Side-chain swaps in a minibinder against a Fluviicola STAS/SEC14 protein

The starting design was a 90-residue helical minibinder that rested its second, third and fourth helices against a STAS/SEC14 domain-containing protein from Fluviicola. All structures and binding effects described here were computed, and none was measured in a laboratory.

Target sequence: MKLEELLQNPIIGESELAKYWRVDEQTIYAESKPSNRTVETIASNVALVKSLNGYQPVKLIISIAKSPVPDKATRELAAKELPLTYSAMAMIAPNKLTGFIINLIYGMKKPPIPMKTFSNFEDAHRWISKADVTK

Starting binder: SIEKKVDEVMAIFKKFVESGKDDEALFFRISAQAFKALDELDTEEEKLEFVIRLLQKMLKLVRGYIPENPSLKSVARTFKISIKALKKIQ

The two are predicted to dock like this:
């Protein structure tokens, strides 16, 4: 499946932080917005995502946008919710430098779910389709 | 040491910047060397210090090449923003 074909479908949800499309029964795609991440916007976004997948963790493919660094409380909430909301995450970085920096950050601390950075949707989709999300 | 590990990555990054092009092989080597350094460090504090110091040196190097290549201004800004973000986590 190509990204341009996916984007022809209607969105399944939108928050201040992202627009969402359904990829398959277990996978959604997000186009991230550069909006500020706060405790309130993270909480609202997490609630939306959980509702999109029957309150079970979902595989996420996300195109990353730059946004201001969230405060400590916001980062703590996002970290707590990450494994409760997503079973795996494939991140599409806008350029190699951004991808390098993201990879360094996750190299410092192992994420609680499978996470990997890609340069395009097709590679991200291929990888996340193989991610083991079984018990 | 952290400084030695930073210098090893910087040796490759300098070649990448001096090449003046998007050399895929050099970029892969930068990443590979940086992740090797992270794997060899024991604590999150050491890893964060390594990343901050590395990005600081990358920023300094890139700034030195802006007169010859003004497109590097956006690269320098990305490094600067990232360093500020990482220091807030410390």
């Amino acid at each position: 499946m190509k990204l341009e074909e996916l984007l022809q479908n209607p969105i399944i949800g939108e928050s201040e932080l992202a627009k969402y499309w359904r990829v398959d029964e277990q996978t959604i795609y997000a186009e991230s917005k550069p909006s500020n991440r706060t405790v309130e916007t993270i909480a609202s976004n997490v609630a939306l995502v959980k509702s999109l997948n029957g309150y079970q963790p979902v595989k996420l493919i996300i195109s990353i946008a730059k946004s201001p660094v969230p405060d400590k409380a916001t980062r703590e909430l996002a970290a707590k919710e990450l494994p409760l909301t997503y079973s795996a995450m494939a991140m599409i970085a806008p350029n190699k430098l951004t991808g390098f920096i993201i990879n360094l950050i996750y190299g410092m601390k192992k994420p609680p779910i499978p996470m990997k950075t890609f340069s395009n949707f097709e590679d991200a989709h291929r990888w996340i389709s193989k991610a083991d999300v079984t018990k | 040491s952290i400084e030695k590990k930073v210098d090893e990555v910087m040796a490759i990054f300098k070649k990448f910047v001096e090449s003046g092009k998007d050399d895929e092989a050099l970029f892969f080597r930068i990443s590979a060397q940086a992740f090797k350094a992270l794997d060899e460090l024991d604590t999150e504090e050491e890893k964060l210090e390594f990343v901050i110091r590395l990005l600081q040196k990358m920023l300094k190097l890139v700034r030195g090449y802006i007169p010859e290549n003004p497109s590097l201004k956006s690269v320098a800004r990305t490094f600067k923003i990232s360093i500020k973000a990482l220091k807030k986590i410390q």

Binder residues F27, I30, S31, A34 and M58 gathered around F100 on a target helix, while F35, L38 and V51 of the binder covered target L104 one turn along. The binder's acidic D22 and E24 paired with target K96, and its fourth helix reached target K66, V69, L97 and I105.

Round 1 tried L38P+E44Y, which seemed to hurt predicted binding badly. Binder L38 had lain against target L104 and G107, and binder E44 against target K109. The variant could not be placed reliably on the target. Proline may have disrupted the second helix, although its effect was not separated from the tyrosine's.

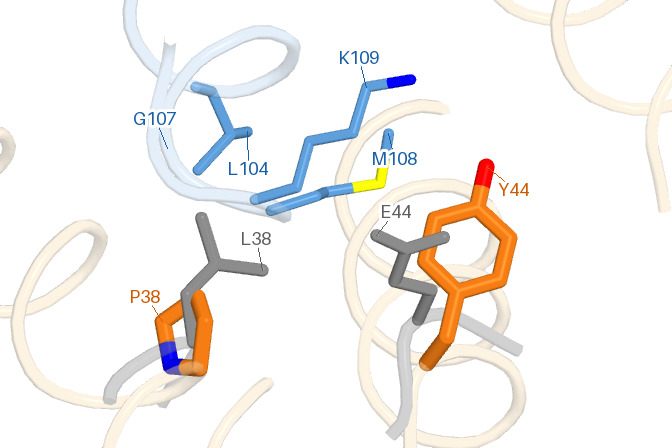
L38P+E44Y, with old side chains in gray, new ones in orange and target L104, G107, M108 and K109 in blue. Throughout, dashed lines are the polar contacts of just the one model drawn; the description keeps to bonds found in a majority of the models.

In round 2, modelled binding by F27V+E68K trailed far behind the running best, still the starting design. Binder F27 had touched target K96 and F100, whereas binder E68 had no lasting contact. Valine offered less surface than the ring, but without a dependable pose the cause stayed uncertain.

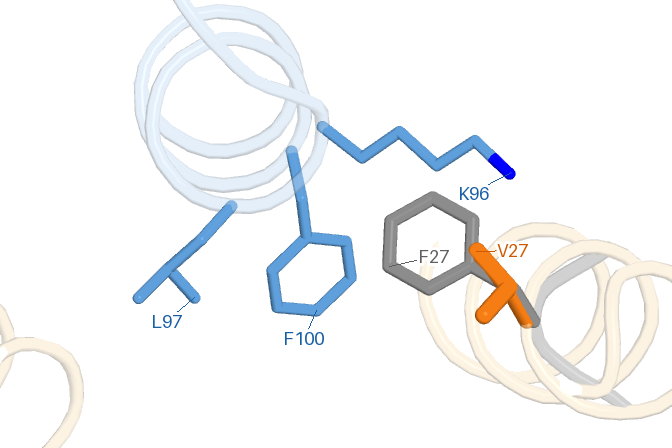
F27V laid onto the earlier pose, near target K96, L97 and F100.

Round 3 set F27Y+S31W against the target and gave a loss in predicted affinity. Both original binder residues had bordered target F100. Tryptophan in place of a small serine may have crowded that ring, though the new contacts could not be established.

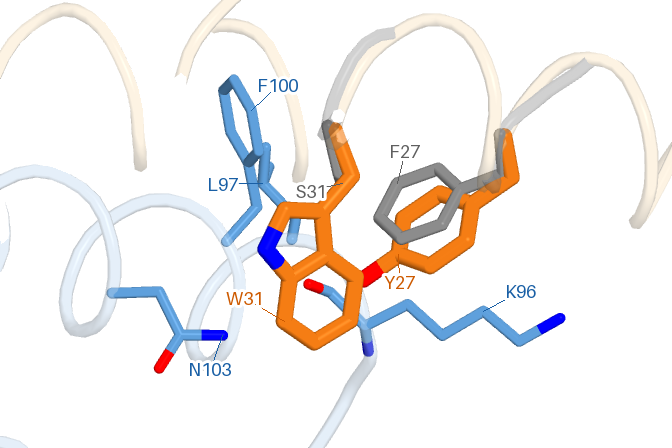
F27Y+S31W on the earlier pose, with target K96, L97, F100 and N103.

The round 4 swaps, A34V+T78Y, were predicted to underperform the running best by a wide margin. Binder A34 had sat against target F100, and binder T78 had hydrogen-bonded to target K66. Both swaps added bulk, perhaps more than the interface could hold, and no clear binding arrangement emerged.

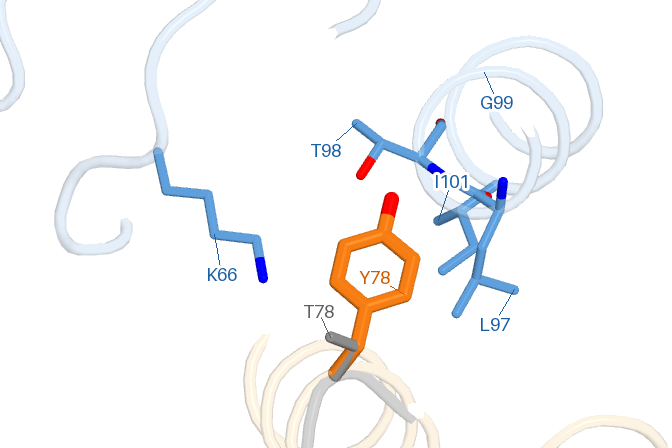
T78Y on the earlier pose, near target K66, L97 and I101.

For F35I+K88N in round 5, the computed verdict was strongly unfavorable. Binder F35 had covered target N103 and L104, while binder K88 only grazed target V69. That made the lost ring the likelier cause, but the swaps were not tested apart and the variant's position was uncertain.

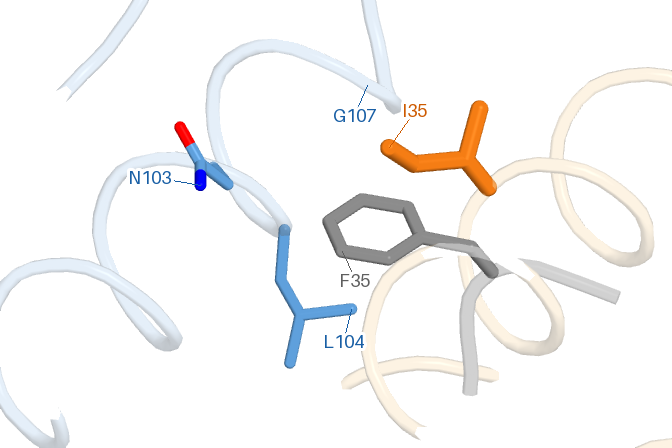
F35I beside target N103, L104 and G107.

With A34Y+T78Y included in round 6, the binder was expected to fall far short of the running best. Large rings replaced both the methyl group facing target F100 and the threonine bonded to target K66, and no trustworthy pose resulted. Since round 4 shared T78Y, neither loss could be pinned on binder position 34.

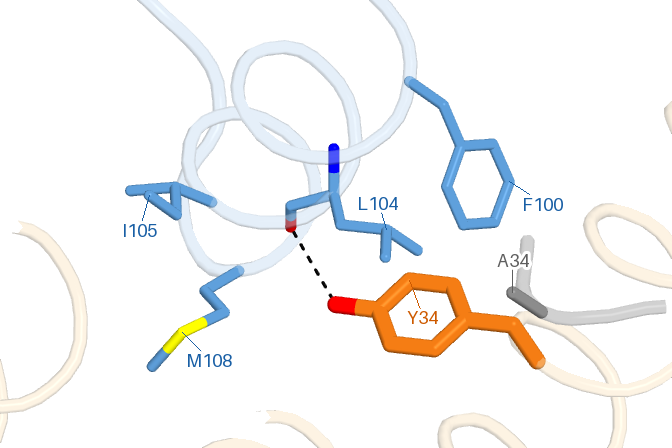
A34Y with target F100, L104, I105 and M108.

Round 7 brought E24P+L54K, which appeared to weaken modelled binding severely. Binder E24 had formed a salt bridge with target K96, and binder L54 had lightly brushed target F100 and L104. Losing the acid or putting a charge near those hydrophobic residues could each have been costly, but the complex was too uncertain to tell.

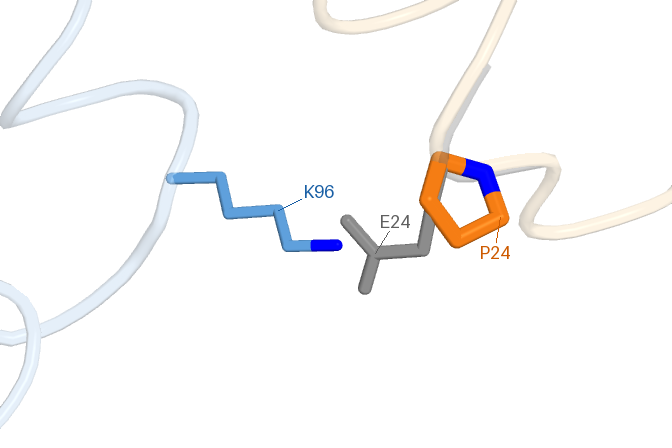
E24P laid onto the earlier pose, beside target K96.

Predicted binding by F35Q+V51L, in round 8, lagged behind the running best. Binder F35 had met target N103 and L104, and binder V51 had met target L104 and M108. Polar glutamine was plausibly a poorer cover for that leucine, though no reliable structure supported the idea.

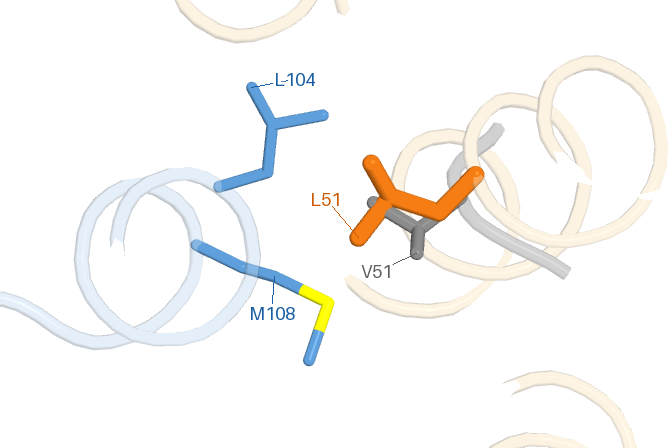
V51L near target L104 and M108.

Assessed against the target in round 9, I30W+L48F showed a large loss in computed affinity. Binder I30 had leaned on target F100, and binder L48 on target M108. Both positions stayed hydrophobic, suggesting a problem of size or shape, but the new rings could not be located with confidence.

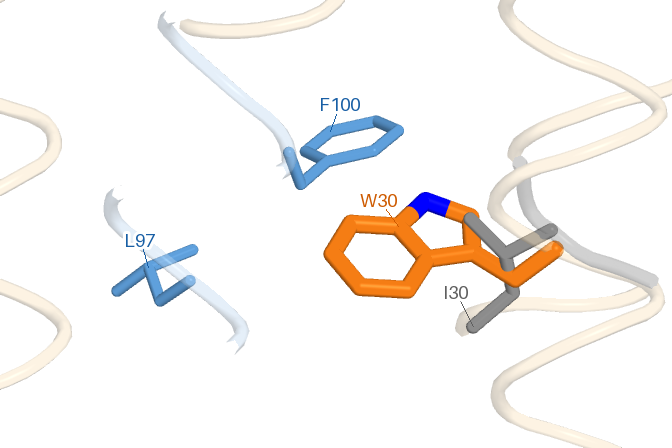
I30W on the earlier pose, with target L97 and F100.

In round 10, F27V+E44D stood far below the running best in predicted binding. The swaps shortened the binder side chain facing target K96 and F100 and the one facing target K109, leaving no settled pose. A second loss involving F27V cast suspicion on it in this background, though it again had a companion.

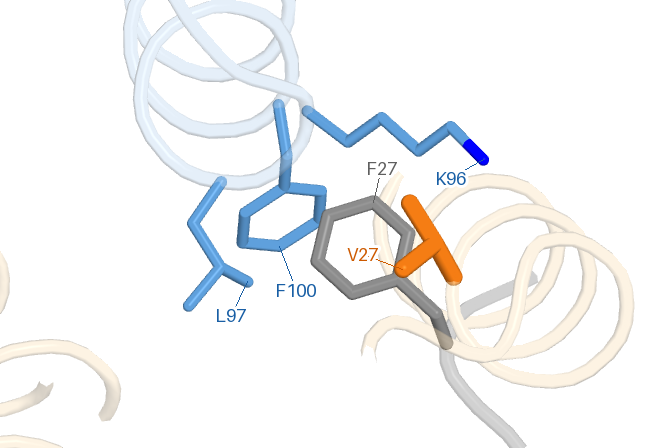
F27V alongside target K96, L97 and F100.

The modelled verdict on R53K+P67E in round 11 was neutral, and the starting design was kept. Neither of these third-helix binder positions held a persistent target contact before or after, which probably explained the tolerance.

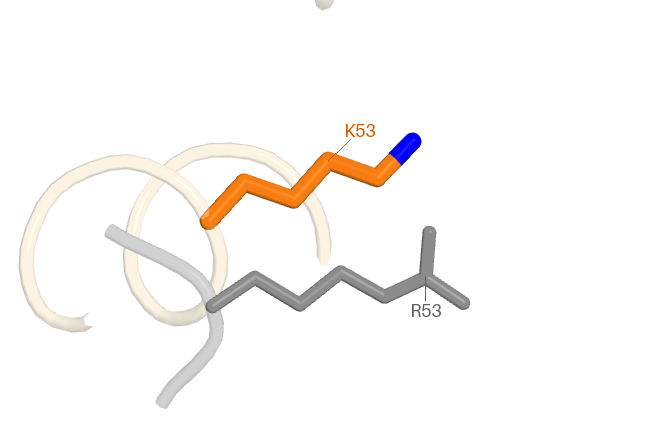
R53K, with no target residue close enough to draw.

Carrying V51F+K88N in round 12, the binder was expected to perform far worse than the running best. A ring replaced the compact valine next to target L104 and M108, and asparagine replaced the lysine that skimmed target V69. The pose was unresolved, and K88N, shared with round 5, could not be cleared of blame.

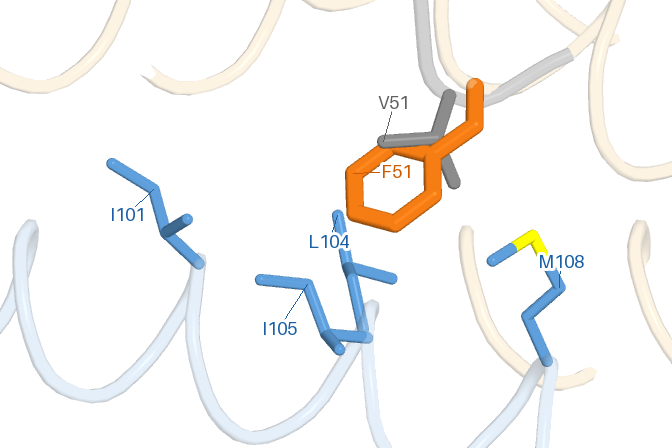
V51F among target I101, L104, I105 and M108.

Round 13 introduced F35N+L54F, which seemed to do heavy damage to predicted binding. The binder lost its ring over target N103 and L104 and gained one at position 54, previously on the fringe of target F100 and L104. No firm pose emerged. Every replacement of binder F35 had accompanied a loss, hinting that its ring mattered.

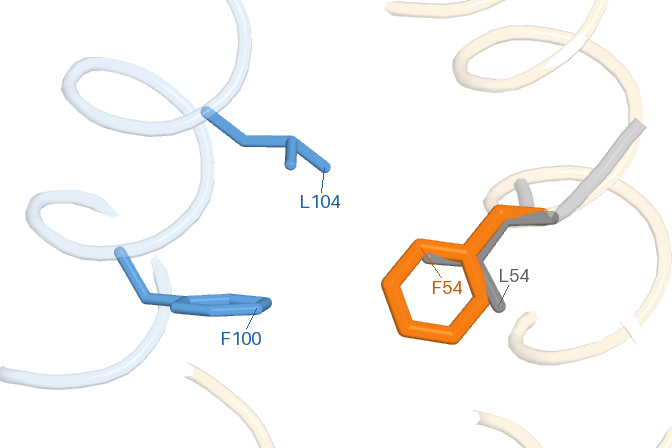
L54F near target F100 and L104.

In round 14, computed binding by F27W+T78F fell below that of the running best. Tryptophan enlarged the binder ring beside target K96 and F100, and phenylalanine removed the hydroxyl from the binder residue bonded to target K66. Crowding was possible, but the variant's placement was too doubtful to show it.

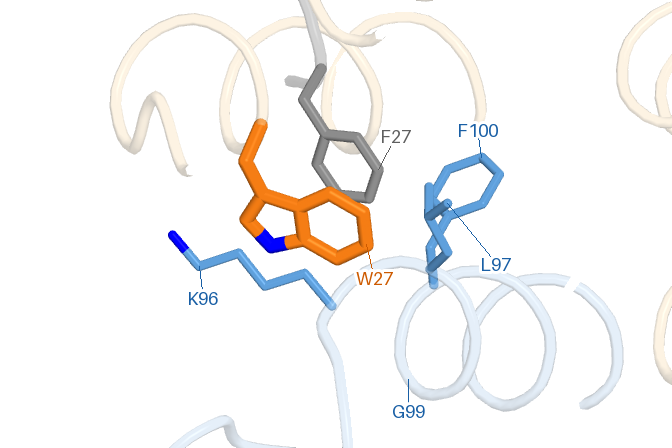
F27W with target K96, L97, G99 and F100.

Round 15 tested L38V+T78F and returned a drop in predicted affinity, again without a dependable pose. Valine shortened the binder's reach toward target L104 and G107, and a ring once more replaced the threonine facing target K66. All variants with an aromatic at binder position 78 had lost ground, though always with another swap present.

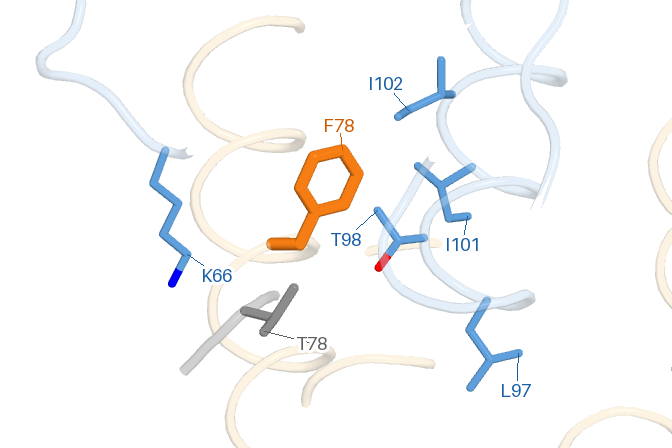
T78F near target K66, L97 and I101.

The round 16 pair, V51K+I89E, was predicted to outperform the running best by a wide margin and took its place. Binder I89 had scarcely reached target R75, whereas E89 formed a salt bridge with it. Binder K51 kept the valine's contact with target L104, presumably through its hydrocarbon stem, but not the one with target M108.

The pose also shifted. Binder F13 and F16 came onto target L97, binder F35 took over target G107 from L38, and binder K47 and L48 left target M108. The new charge pair and the added cover for L97 were plausible reasons for the gain, but neither swap could be credited alone.

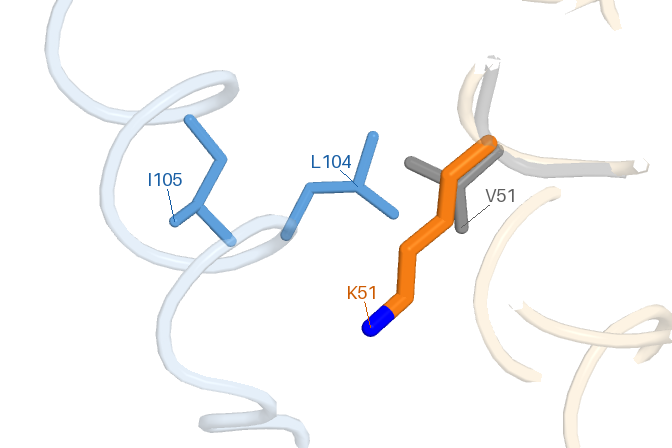
V51K, with the old binder laid onto the new pose, near target L104 and I105.

Round 17 added F27V+I81Q to that design, and the predicted verdict was favorable, so both were kept. Binder F27 had by then touched target K96, L97 and F100; V27 retained K96 and L97. Binder I81 had pressed on target V69, while Q81 only skirted target S67, P68 and V69. Binder D22 gained contact with target N95 and a hydrogen bond to the backbone of target K96, and binder E24 settled against that lysine. The smaller valine may have allowed a closer approach in the shifted pose, which would fit its different showing in rounds 2 and 10, but I81Q could also have been responsible.

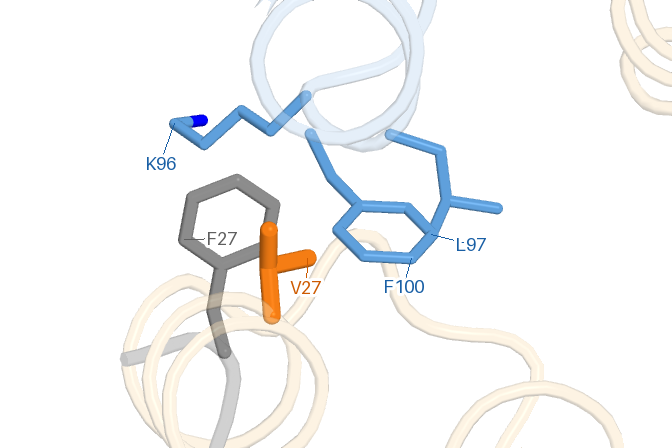
F27V beside target K96, L97 and F100.

The best design overall carried F27V+V51K+I81Q+I89E. It was predicted to bind far better than the start, with a confidently modelled interface.

Final binder: SIEKKVDEVMAIFKKFVESGKDDEALVFRISAQAFKALDELDTEEEKLEFKIRLLQKMLKLVRGYIPENPSLKSVARTFKQSIKALKKEQ

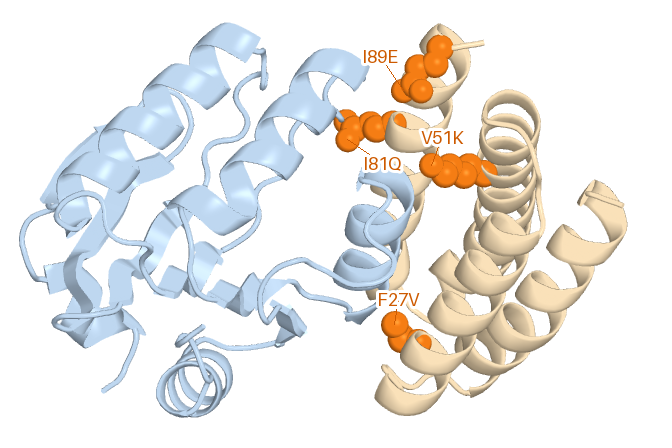
The final complex, with the target in pale blue, the binder in pale orange and side chains that differ from the start as orange spheres.

The predictions favored a largely hydrophobic cover over the target's helix. Binder F13, F16, V27 and V75 met target L97, and binder I30, S31, A34 and M58 surrounded target F100. Target L104 took binder F35, K51 and L55, target I101 took binder T78 and F79, and target I105 took binder S82 and L86. Around this patch they favored acids facing the target's basic residues, pairing binder D22, E24, D39 and E89 with target K96, K116, K109 and R75, respectively.

Because all swaps came in pairs, advice on single positions remained tentative. On the binder, the predictions favored keeping phenylalanine at 35, small residues at 31, 34 and 78, and lysine at 51 together with glutamate at 89. Valine at 27 was favored only alongside that pair and Q81. They argued against proline in the second helix and against larger rings crowded around target F100 and L104.